Edits to a minibinder against an Ignatzschineria phosphoesterase

The surface that the binder covered on this phosphoesterase from Ignatzschineria was built from strands, nearby helices and the loops between them. It combined aromatic and aliphatic side chains with polar and charged ones, including acidic residues in the loops.

Target sequence: MITKDYQDQKGGKILILSDSHGDVTTMIDIVAFWQKAIDVVLFLGDGAEELLEVAYIFAELPFFAVTGNNDAVIAPNSRVNFPLEQTLTLFGHRFYLTHGHIAPYAAVKAEVLTRAKKASASVALYGHLHIPEVYIDDNMRRFNPGSIAYPRGNSEPSYLILTINQDYLEYQFFNAKSHQKIEGM

Starting sequence of the 69-residue minibinder: MSKAKMLFFIDASLSEDGIHYLSFFYVDGDKLELVAEVPVDPDKPSVEDYTDEELQQLYLNYFAEKKAQ

Here is the predicted structure of the unmutated complex.
Amino acid sequence: MITKDYQDQKGGKILILSDSHGDVTTMIDIVAFWQKAIDVVLFLGDGAEELLEVAYIFAELPFFAVTGNNDAVIAPNSRVNFPLEQTLTLFGHRFYLTHGHIAPYAAVKAEVLTRAKKASASVALYGHLHIPEVYIDDNMRRFNPGSIAYPRGNSEPSYLILTINQDYLEYQFFNAKSHQKIEGM
Amino acid sequence: MSKAKMLFFIDASLSEDGIHYLSFFYVDGDKLELVAEVPVDPDKPSVEDYTDEELQQLYLNYFAEKKAQ
Repeated sequence: MITKDYQDQKGGKILILSDSHGDVTTMIDIVAFWQKAIDVVLFLGDGAEELLEVAYIFAELPFFAVTGNNDAVIAPNSRVNFPLEQTLTLFGHRFYLTHGHIAPYAAVKAEVLTRAKKASASVALYGHLHIPEVYIDDNMRRFNPGSIAYPRGNSEPSYLILTINQDYLEYQFFNAKSHQKIEGM
Repeated sequence: MSKAKMLFFIDASLSEDGIHYLSFFYVDGDKLELVAEVPVDPDKPSVEDYTDEELQQLYLNYFAEKKAQ
């Protein structure tokens, strides 16, 4: 109780990645770049095999992940057992995590909103679309970190950093190769 | 007793020194990769003694405590 309340007020940094599609090198470079500054890594699917390797390398960091639609196809002999959806509490905020592929492509954003509201989440994270996105509502923020490797829609390869405590959330998207801030998001 | 989790597999164990642990594993095909060993209250030695949120917090606190050392 006391430890939990202190951590919520102190806050921290969350690294959010998705859709690596076999690019273990870029994932290693991103985690290495941020490892001293972050408290937890969230991975939103389509790269479960490389995520396990990265988690093994960076053994001092906690990782949470969800399964993407290509995780079973890319590595058919791998029995990666990440959930399709996950709810967790970080720094006083309730997070809903999904890859988003449980819905048709055109319906991903609406379905994520519906499911995140059902889970009473204040932050919803999704991947699958390979486009960095942010939507801010009264009581909820939805983020897609984009793809670290294979961007779509003329976007950059990207990832997301949240700086967060129980009363505050700041977000910044970064280019996955250069680590430069992506402006105008 | 063991419990498959939304993130990873968690199993209870008792060390030779009499300390109860919850061990957190990532599943990699047929193999379990140990990622954290968390000592727990001997009065709550089993995975079923904890909610999913409590298990996630035990996992997160393990890493936060290691980082503070």

All structures and outcomes here were predicted by computer, and none was measured in the laboratory. A script chose the edits, and each design was compared with the parent sequence from which it was made, meaning the best sequence up to that point.

1. With F63W, the binder's predicted affinity fell sharply. Binder F63, in helix 1, had rested against target E60, L61 and P62. The tryptophan version could not be placed reliably on the target, so its contacts were unknown. The larger ring may have fitted this loop poorly. The edit was dropped.

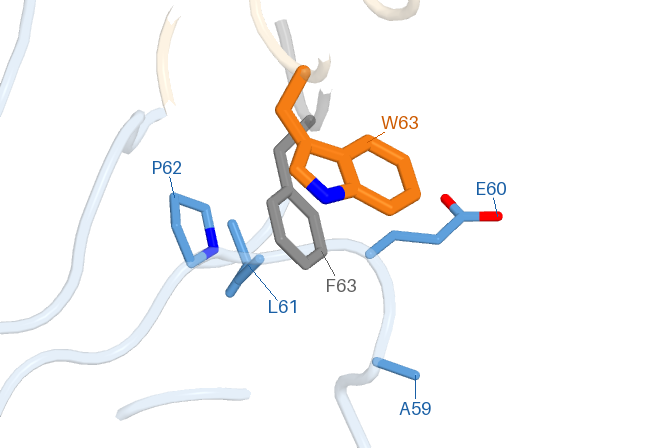
Binder edit F63W, with the old side chain in gray, the new one in orange, and target A59, E60, L61 and P62 in blue. In every panel, a dashed line is a polar contact in that particular model; the discussion ignores those that don't recur across predictions.

2. Binding to the target under L7P was predicted to be impaired. Binder L7, a loop residue, had leaned on the rings of target F63 and F82, and no dependable complex emerged with proline. Proline has a shorter reach and restricts the backbone, either of which could have disturbed this hydrophobic contact. The parent sequence kept L7.

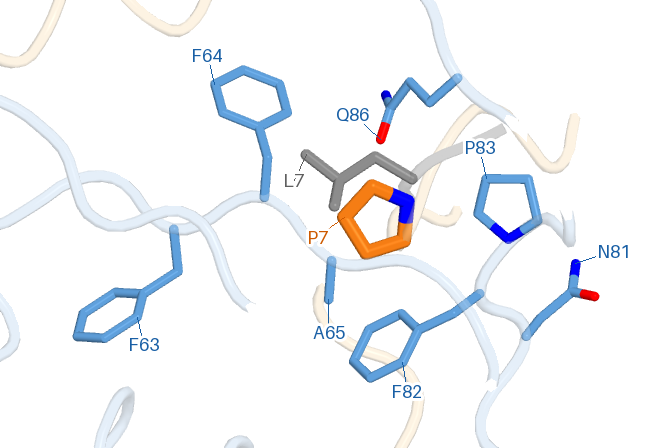
Binder edit L7P beside target F63, F64, A65, F82 and P83.

3. Modelled binding went up with Y26F. In strand 2, binder Y26 had lain against target L52 and A55; phenylalanine kept those contacts and also reached target F63. The edit removed only a hydroxyl, which suggested that a wholly nonpolar ring settled more easily into this hydrophobic patch. Y26F was carried forward.

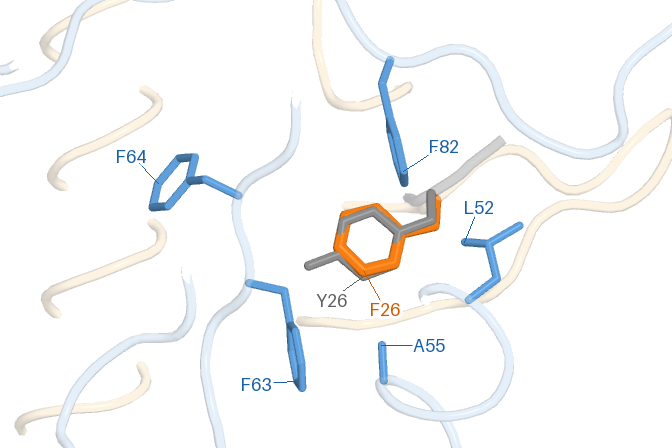
Binder edit Y26F with target L52, A55, F63, F64 and F82.

4. The combined effect of M6F, D11E and E33K on predicted binding was positive. In a binder loop, M6 had grazed target N81 and P83, while F6 grazed P83 and Q86. Binder position 11, in strand 1, had no lasting contact before or after. In strand 3, binder K33 lay against target Y56, which E33 had only brushed. That closer contact may have helped, but no edit could be credited alone. All three entered the parent sequence.

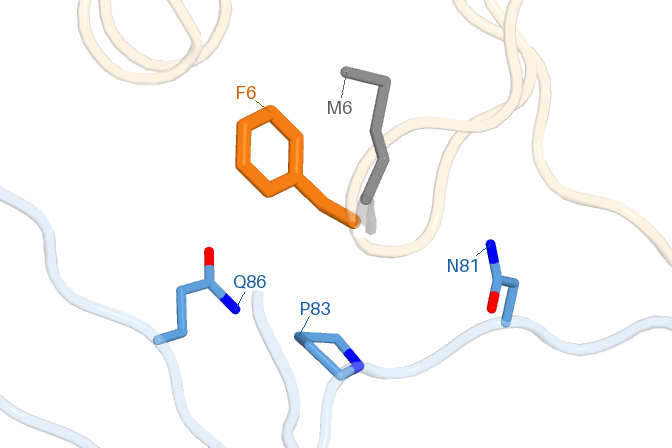
Binder edit M6F near target N81, P83 and Q86.

5. For K67E, computed affinity declined from that of the parent sequence. Binder K67, in helix 1, had formed a salt bridge with target D39, and glutamate put a negative charge beside that same carboxylate. Binder E65 also lost its hydrogen bond to the backbone of target I2. Exchanging attraction for repulsion was the likely cause, and K67 was retained.

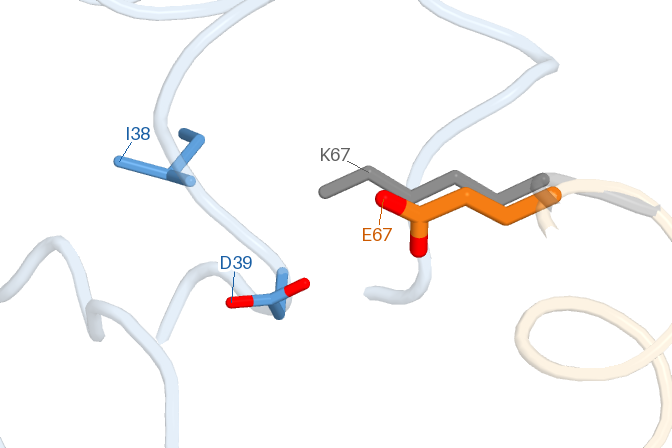
Binder edit K67E next to target I38 and D39.

6. Where A4M, F63L and K66R were made together, predicted affinity dropped steeply. Binder A4, in a loop, had just reached target N81. In helix 1, binder F63 had covered target E60, L61 and P62, and binder K66 had formed a salt bridge with target E60. The new design had no trustworthy placement. Losing the aromatic ring was a plausible cause, but it could not be separated from the other edits, and none was kept.

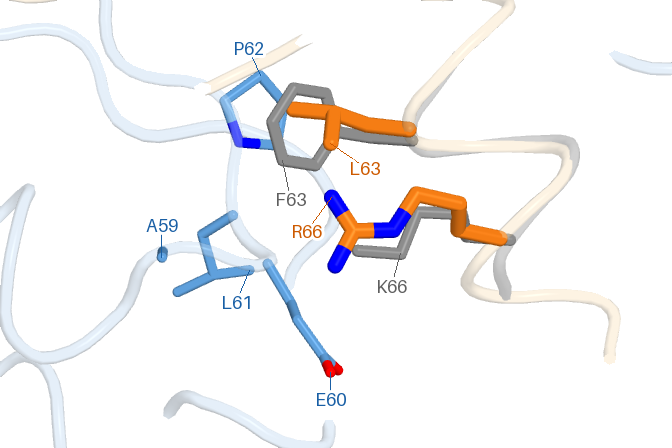
Binder edits F63L and K66R alongside target A59, E60, L61 and P62.

7. Modelled binding under L60W was severely impaired. Binder L60, in helix 1, had nestled among target P62, F64 and L90. Tryptophan kept these and added target D39, V40 and F91. Binder K33 gained a hydrogen bond to the backbone of target Y56, and binder Q56 and K67 gained packing against target Q86 and D39, respectively, but binder F26 lost target L52. The bulky ring may have shifted the binder into a poorer fit despite the added contacts. L60 stayed.

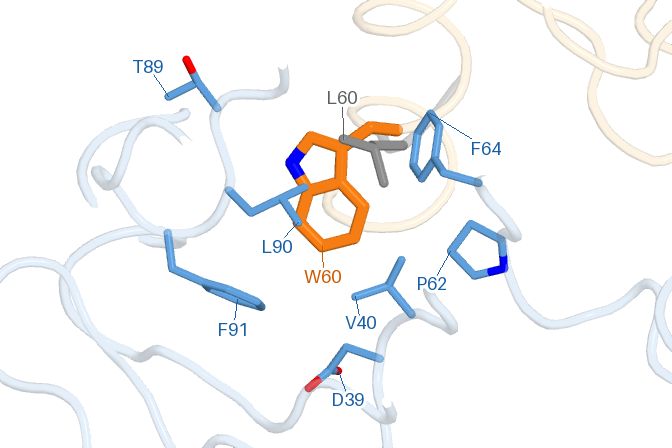
Binder edit L60W among target D39, V40, P62, F64, L90 and F91.

8. With F6Q, predicted binding went up. Binder F6 had only skimmed target P83 and Q86, whereas Q6 made a backbone hydrogen bond to target N81. Binder K5 and V27 also came against target N81, and binder F8 against target F64. Replacing a little-used hydrophobic ring with a polar side chain probably let the loop sit closer. F6Q joined the parent sequence.

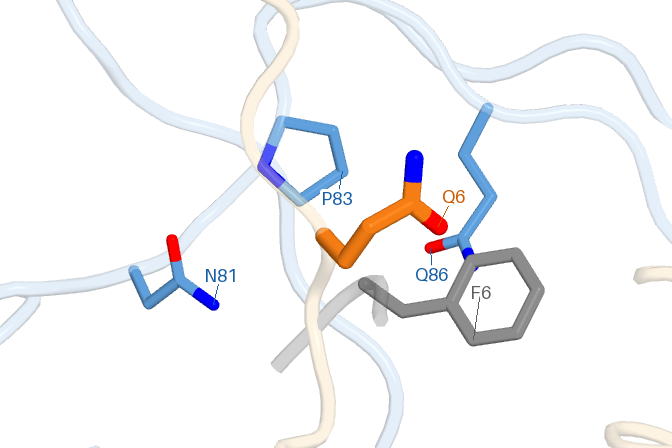
Binder edit F6Q with target N81, P83 and Q86.

9. The effect of Y59F on computed binding was roughly neutral. Binder Y59, in helix 1, had contacted target P62 and F64 and hydrogen-bonded to the backbone of target F63. Phenylalanine kept the packing without the bond. Binder F26, Q56 and L60 also lost contact with target A55, F64 and V40, respectively. The ring seemed to matter more than the hydroxyl, although the contacts did not explain why these losses cost so little. The edit was not adopted.

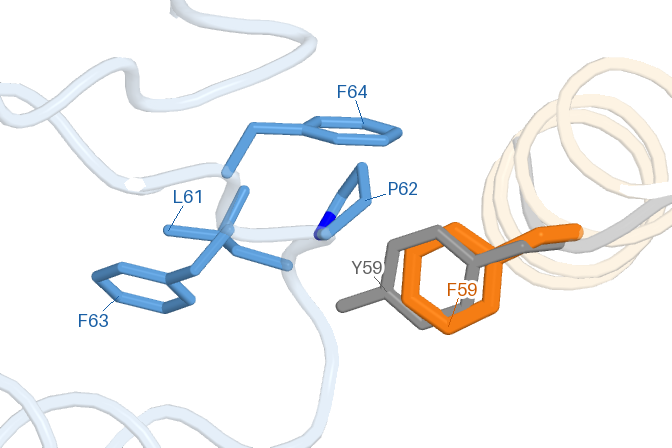
Binder edit Y59F beside target L61, P62, F63 and F64.

10. F8L brought a decline in predicted affinity relative to the parent sequence. Binder F8, in a loop, had rested on target F64, but leucine found no stable partner. Binder K5 and V27 lost target N81, and binder F26 lost target L52. In exchange, binder L7 met target F63, and target Y56 gained packing from binder D28 and a hydrogen bond to its backbone from binder K33. An aromatic ring here may have helped seat the loop. F8 was kept.

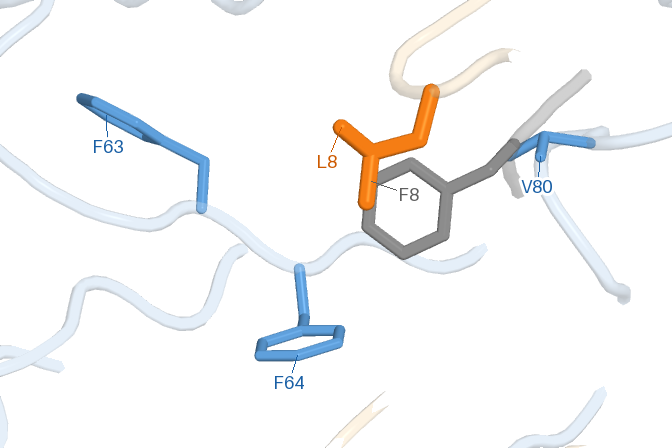
Binder edit F8L near target F63, F64 and V80.

11. Where K33Q was made, the binder's predicted affinity climbed. Binder K33 had lain against target Y56; glutamine instead hydrogen-bonded to the backbone of target L52, and binder F26 gained contact with target F82. An uncharged side chain of moderate size may have suited this largely nonpolar helix surface better than lysine did. K33Q was carried forward.

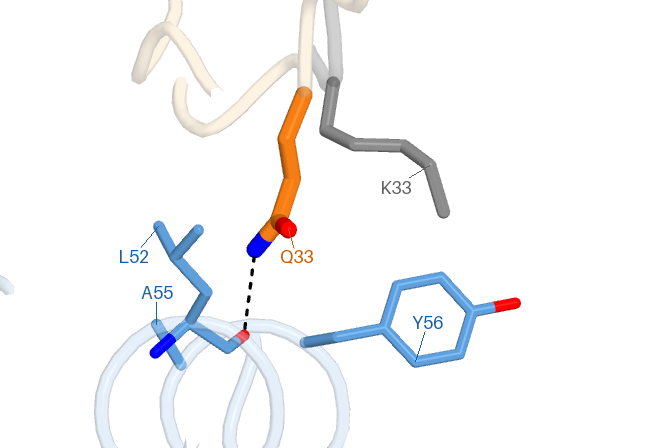
Binder edit K33Q with target L52, A55 and Y56.

12. Binding under L7P, now made in the updated parent sequence, was again predicted to be impaired. By this point binder L7 packed against target F64, A65, F82 and P83. Proline made only glancing contact with target N81, F82, P83 and Q86, supporting the inference that it could not fill the hydrophobic space that leucine occupied. The edit was discarded.

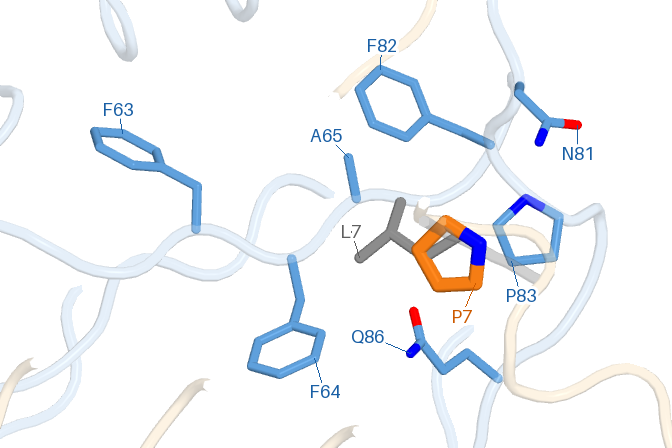
Binder edit L7P among target F64, A65, N81, F82, P83 and Q86.

13. Modelled binding stayed about level with F8W. Tryptophan rested on target F64, just as binder F8 had. Taken with the leucine result, this suggested that the position favored an aromatic ring and had room for a larger one, without profiting from the extra size. The parent sequence was unchanged.

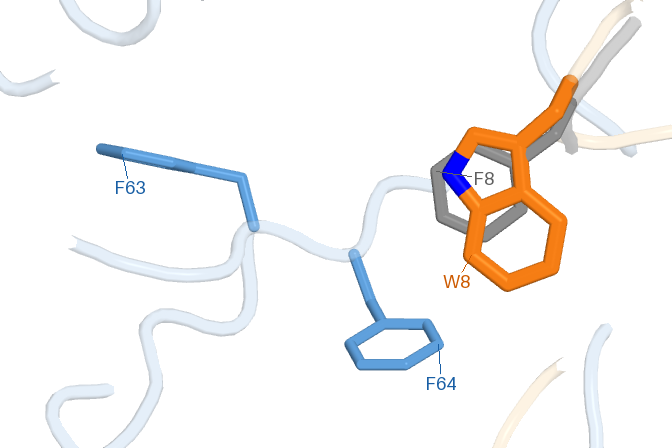
Binder edit F8W next to target F63 and F64.

14. The effect of F26K on predicted binding was strongly negative. Binder F26 had sat among target L52, A55, F63 and F82. Lysine retained only target A55, touching it and hydrogen-bonding to its backbone. Binder L7 traded target F64 and P83 for target F63, binder D28 moved from target L52 to Y56, and binder Q33 also met target Y56. A charged, flexible chain probably left the hydrophobic patch unfilled and unsettled its neighbors. F26 remained.

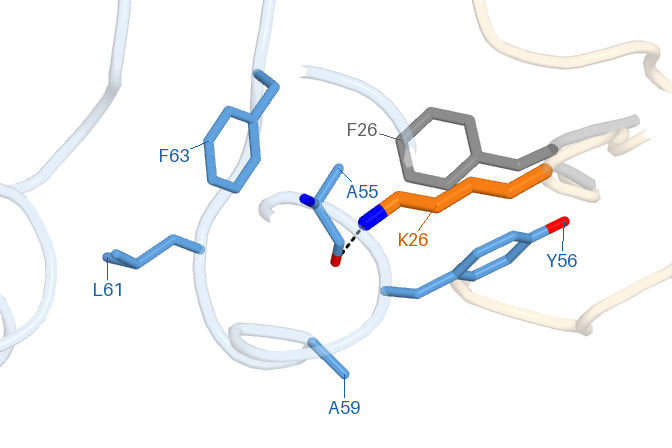
Binder edit F26K, with the old binder overlaid on the new pose, near target A55, Y56, A59, L61 and F63.

15. F63W, repeated in the current parent sequence, gave a large decline in computed affinity. This time the contacts could be read: binder F63 had covered target E60, L61 and P62, while W63 lay against target A59, E60 and P62. The shift away from the hydrophobic target L61 suggested that the larger ring could not take the same seat. The edit was again dropped.

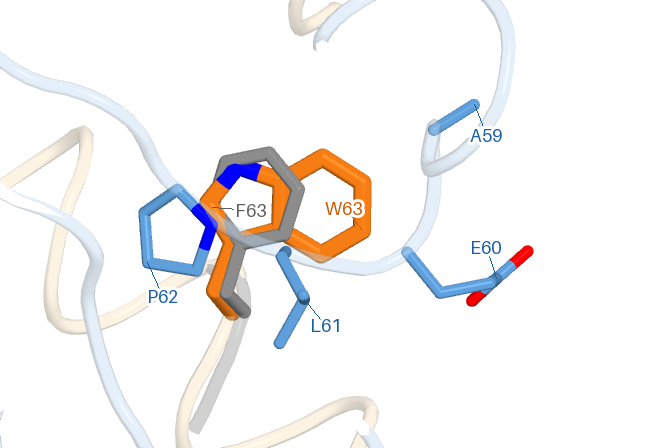
Binder edit F63W alongside target A59, E60, L61 and P62.

16. Where D28L, Q33F and A64Y were combined, predicted affinity fell. In strand 2, binder L28 contacted target L52 as D28 had. Binder F33 lost glutamine's hydrogen bond to the backbone of target L52 and held no steady contact. In helix 1, binder Y64 pressed against target Q7, where A64 had only brushed target I2 and Q7. Binder N61 lost its hydrogen bond to target Q7, and binder F26 and L60 lost target F82 and V40, respectively. Either new ring could have been disruptive, but no edit was isolated and none was kept.

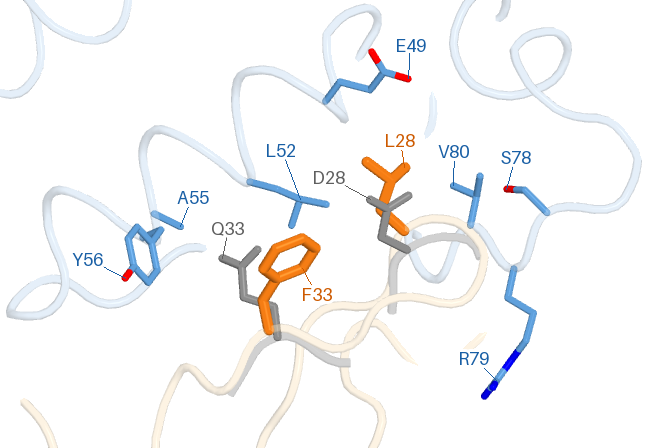
Binder edits D28L and Q33F near target E49, L52, A55, Y56 and R79.

17. Binding to the target under Q33L was predicted to be largely preserved. Leucine gave up the hydrogen bond from binder Q33 to the backbone of target L52 and lay against target Y56 instead. Binder A68 gained contact with target I2, while binder L60 lost target V40. Nonpolar packing apparently could stand in for the hydrogen bond. The parent sequence kept Q33.

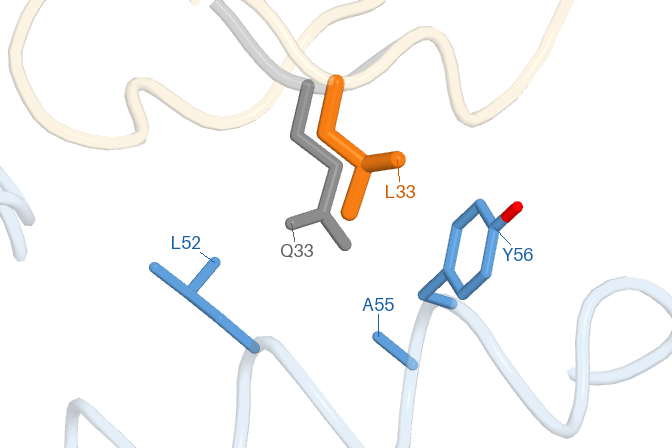
Binder edit Q33L beside target L52, A55 and Y56.

The best sequence overall was design 11, which differed from the start by M6Q, D11E, Y26F and E33Q. It was predicted to bind far better than the starting design, and its interface was modelled with confidence. D11E came in with other edits and had no demonstrated benefit of its own.

Final sequence: MSKAKQLFFIEASLSEDGIHYLSFFFVDGDKLQLVAEVPVDPDKPSVEDYTDEELQQLYLNYFAEKKAQ

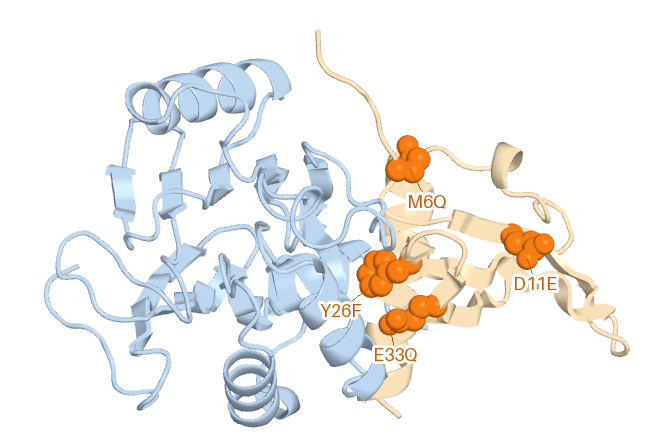
The whole final complex, with the target in pale blue, the binder in pale orange and the side chains that differ from the start as orange spheres.

The predictions favored a binder that covered two neighboring hydrophobic areas with closely fitted side chains. In one, binder F26 lay among target L52, A55, F63 and F82, where phenylalanine did better than tyrosine and far better than lysine. Beside it, the binder loop favored leucine over proline at position 7, an aromatic ring at 8, and glutamine over phenylalanine at 6. In the other area, binder helix 1 placed L60 against target V40, P62, F64 and L90, and its own F63 against target E60, L61 and P62. Binder position 59 accepted either tyrosine or phenylalanine.

Around these areas, the predictions favored a positive charge at binder position 67, facing target D39, and a medium-sized uncharged residue, glutamine or leucine, at binder position 33. The binder choices to avoid were tryptophan at 60 or 63, lysine at 26, proline at 7, leucine at 8 and a negative charge at 67. On this surface, predicted binding appeared to depend more on matching the size and polarity of each site than on adding bulk.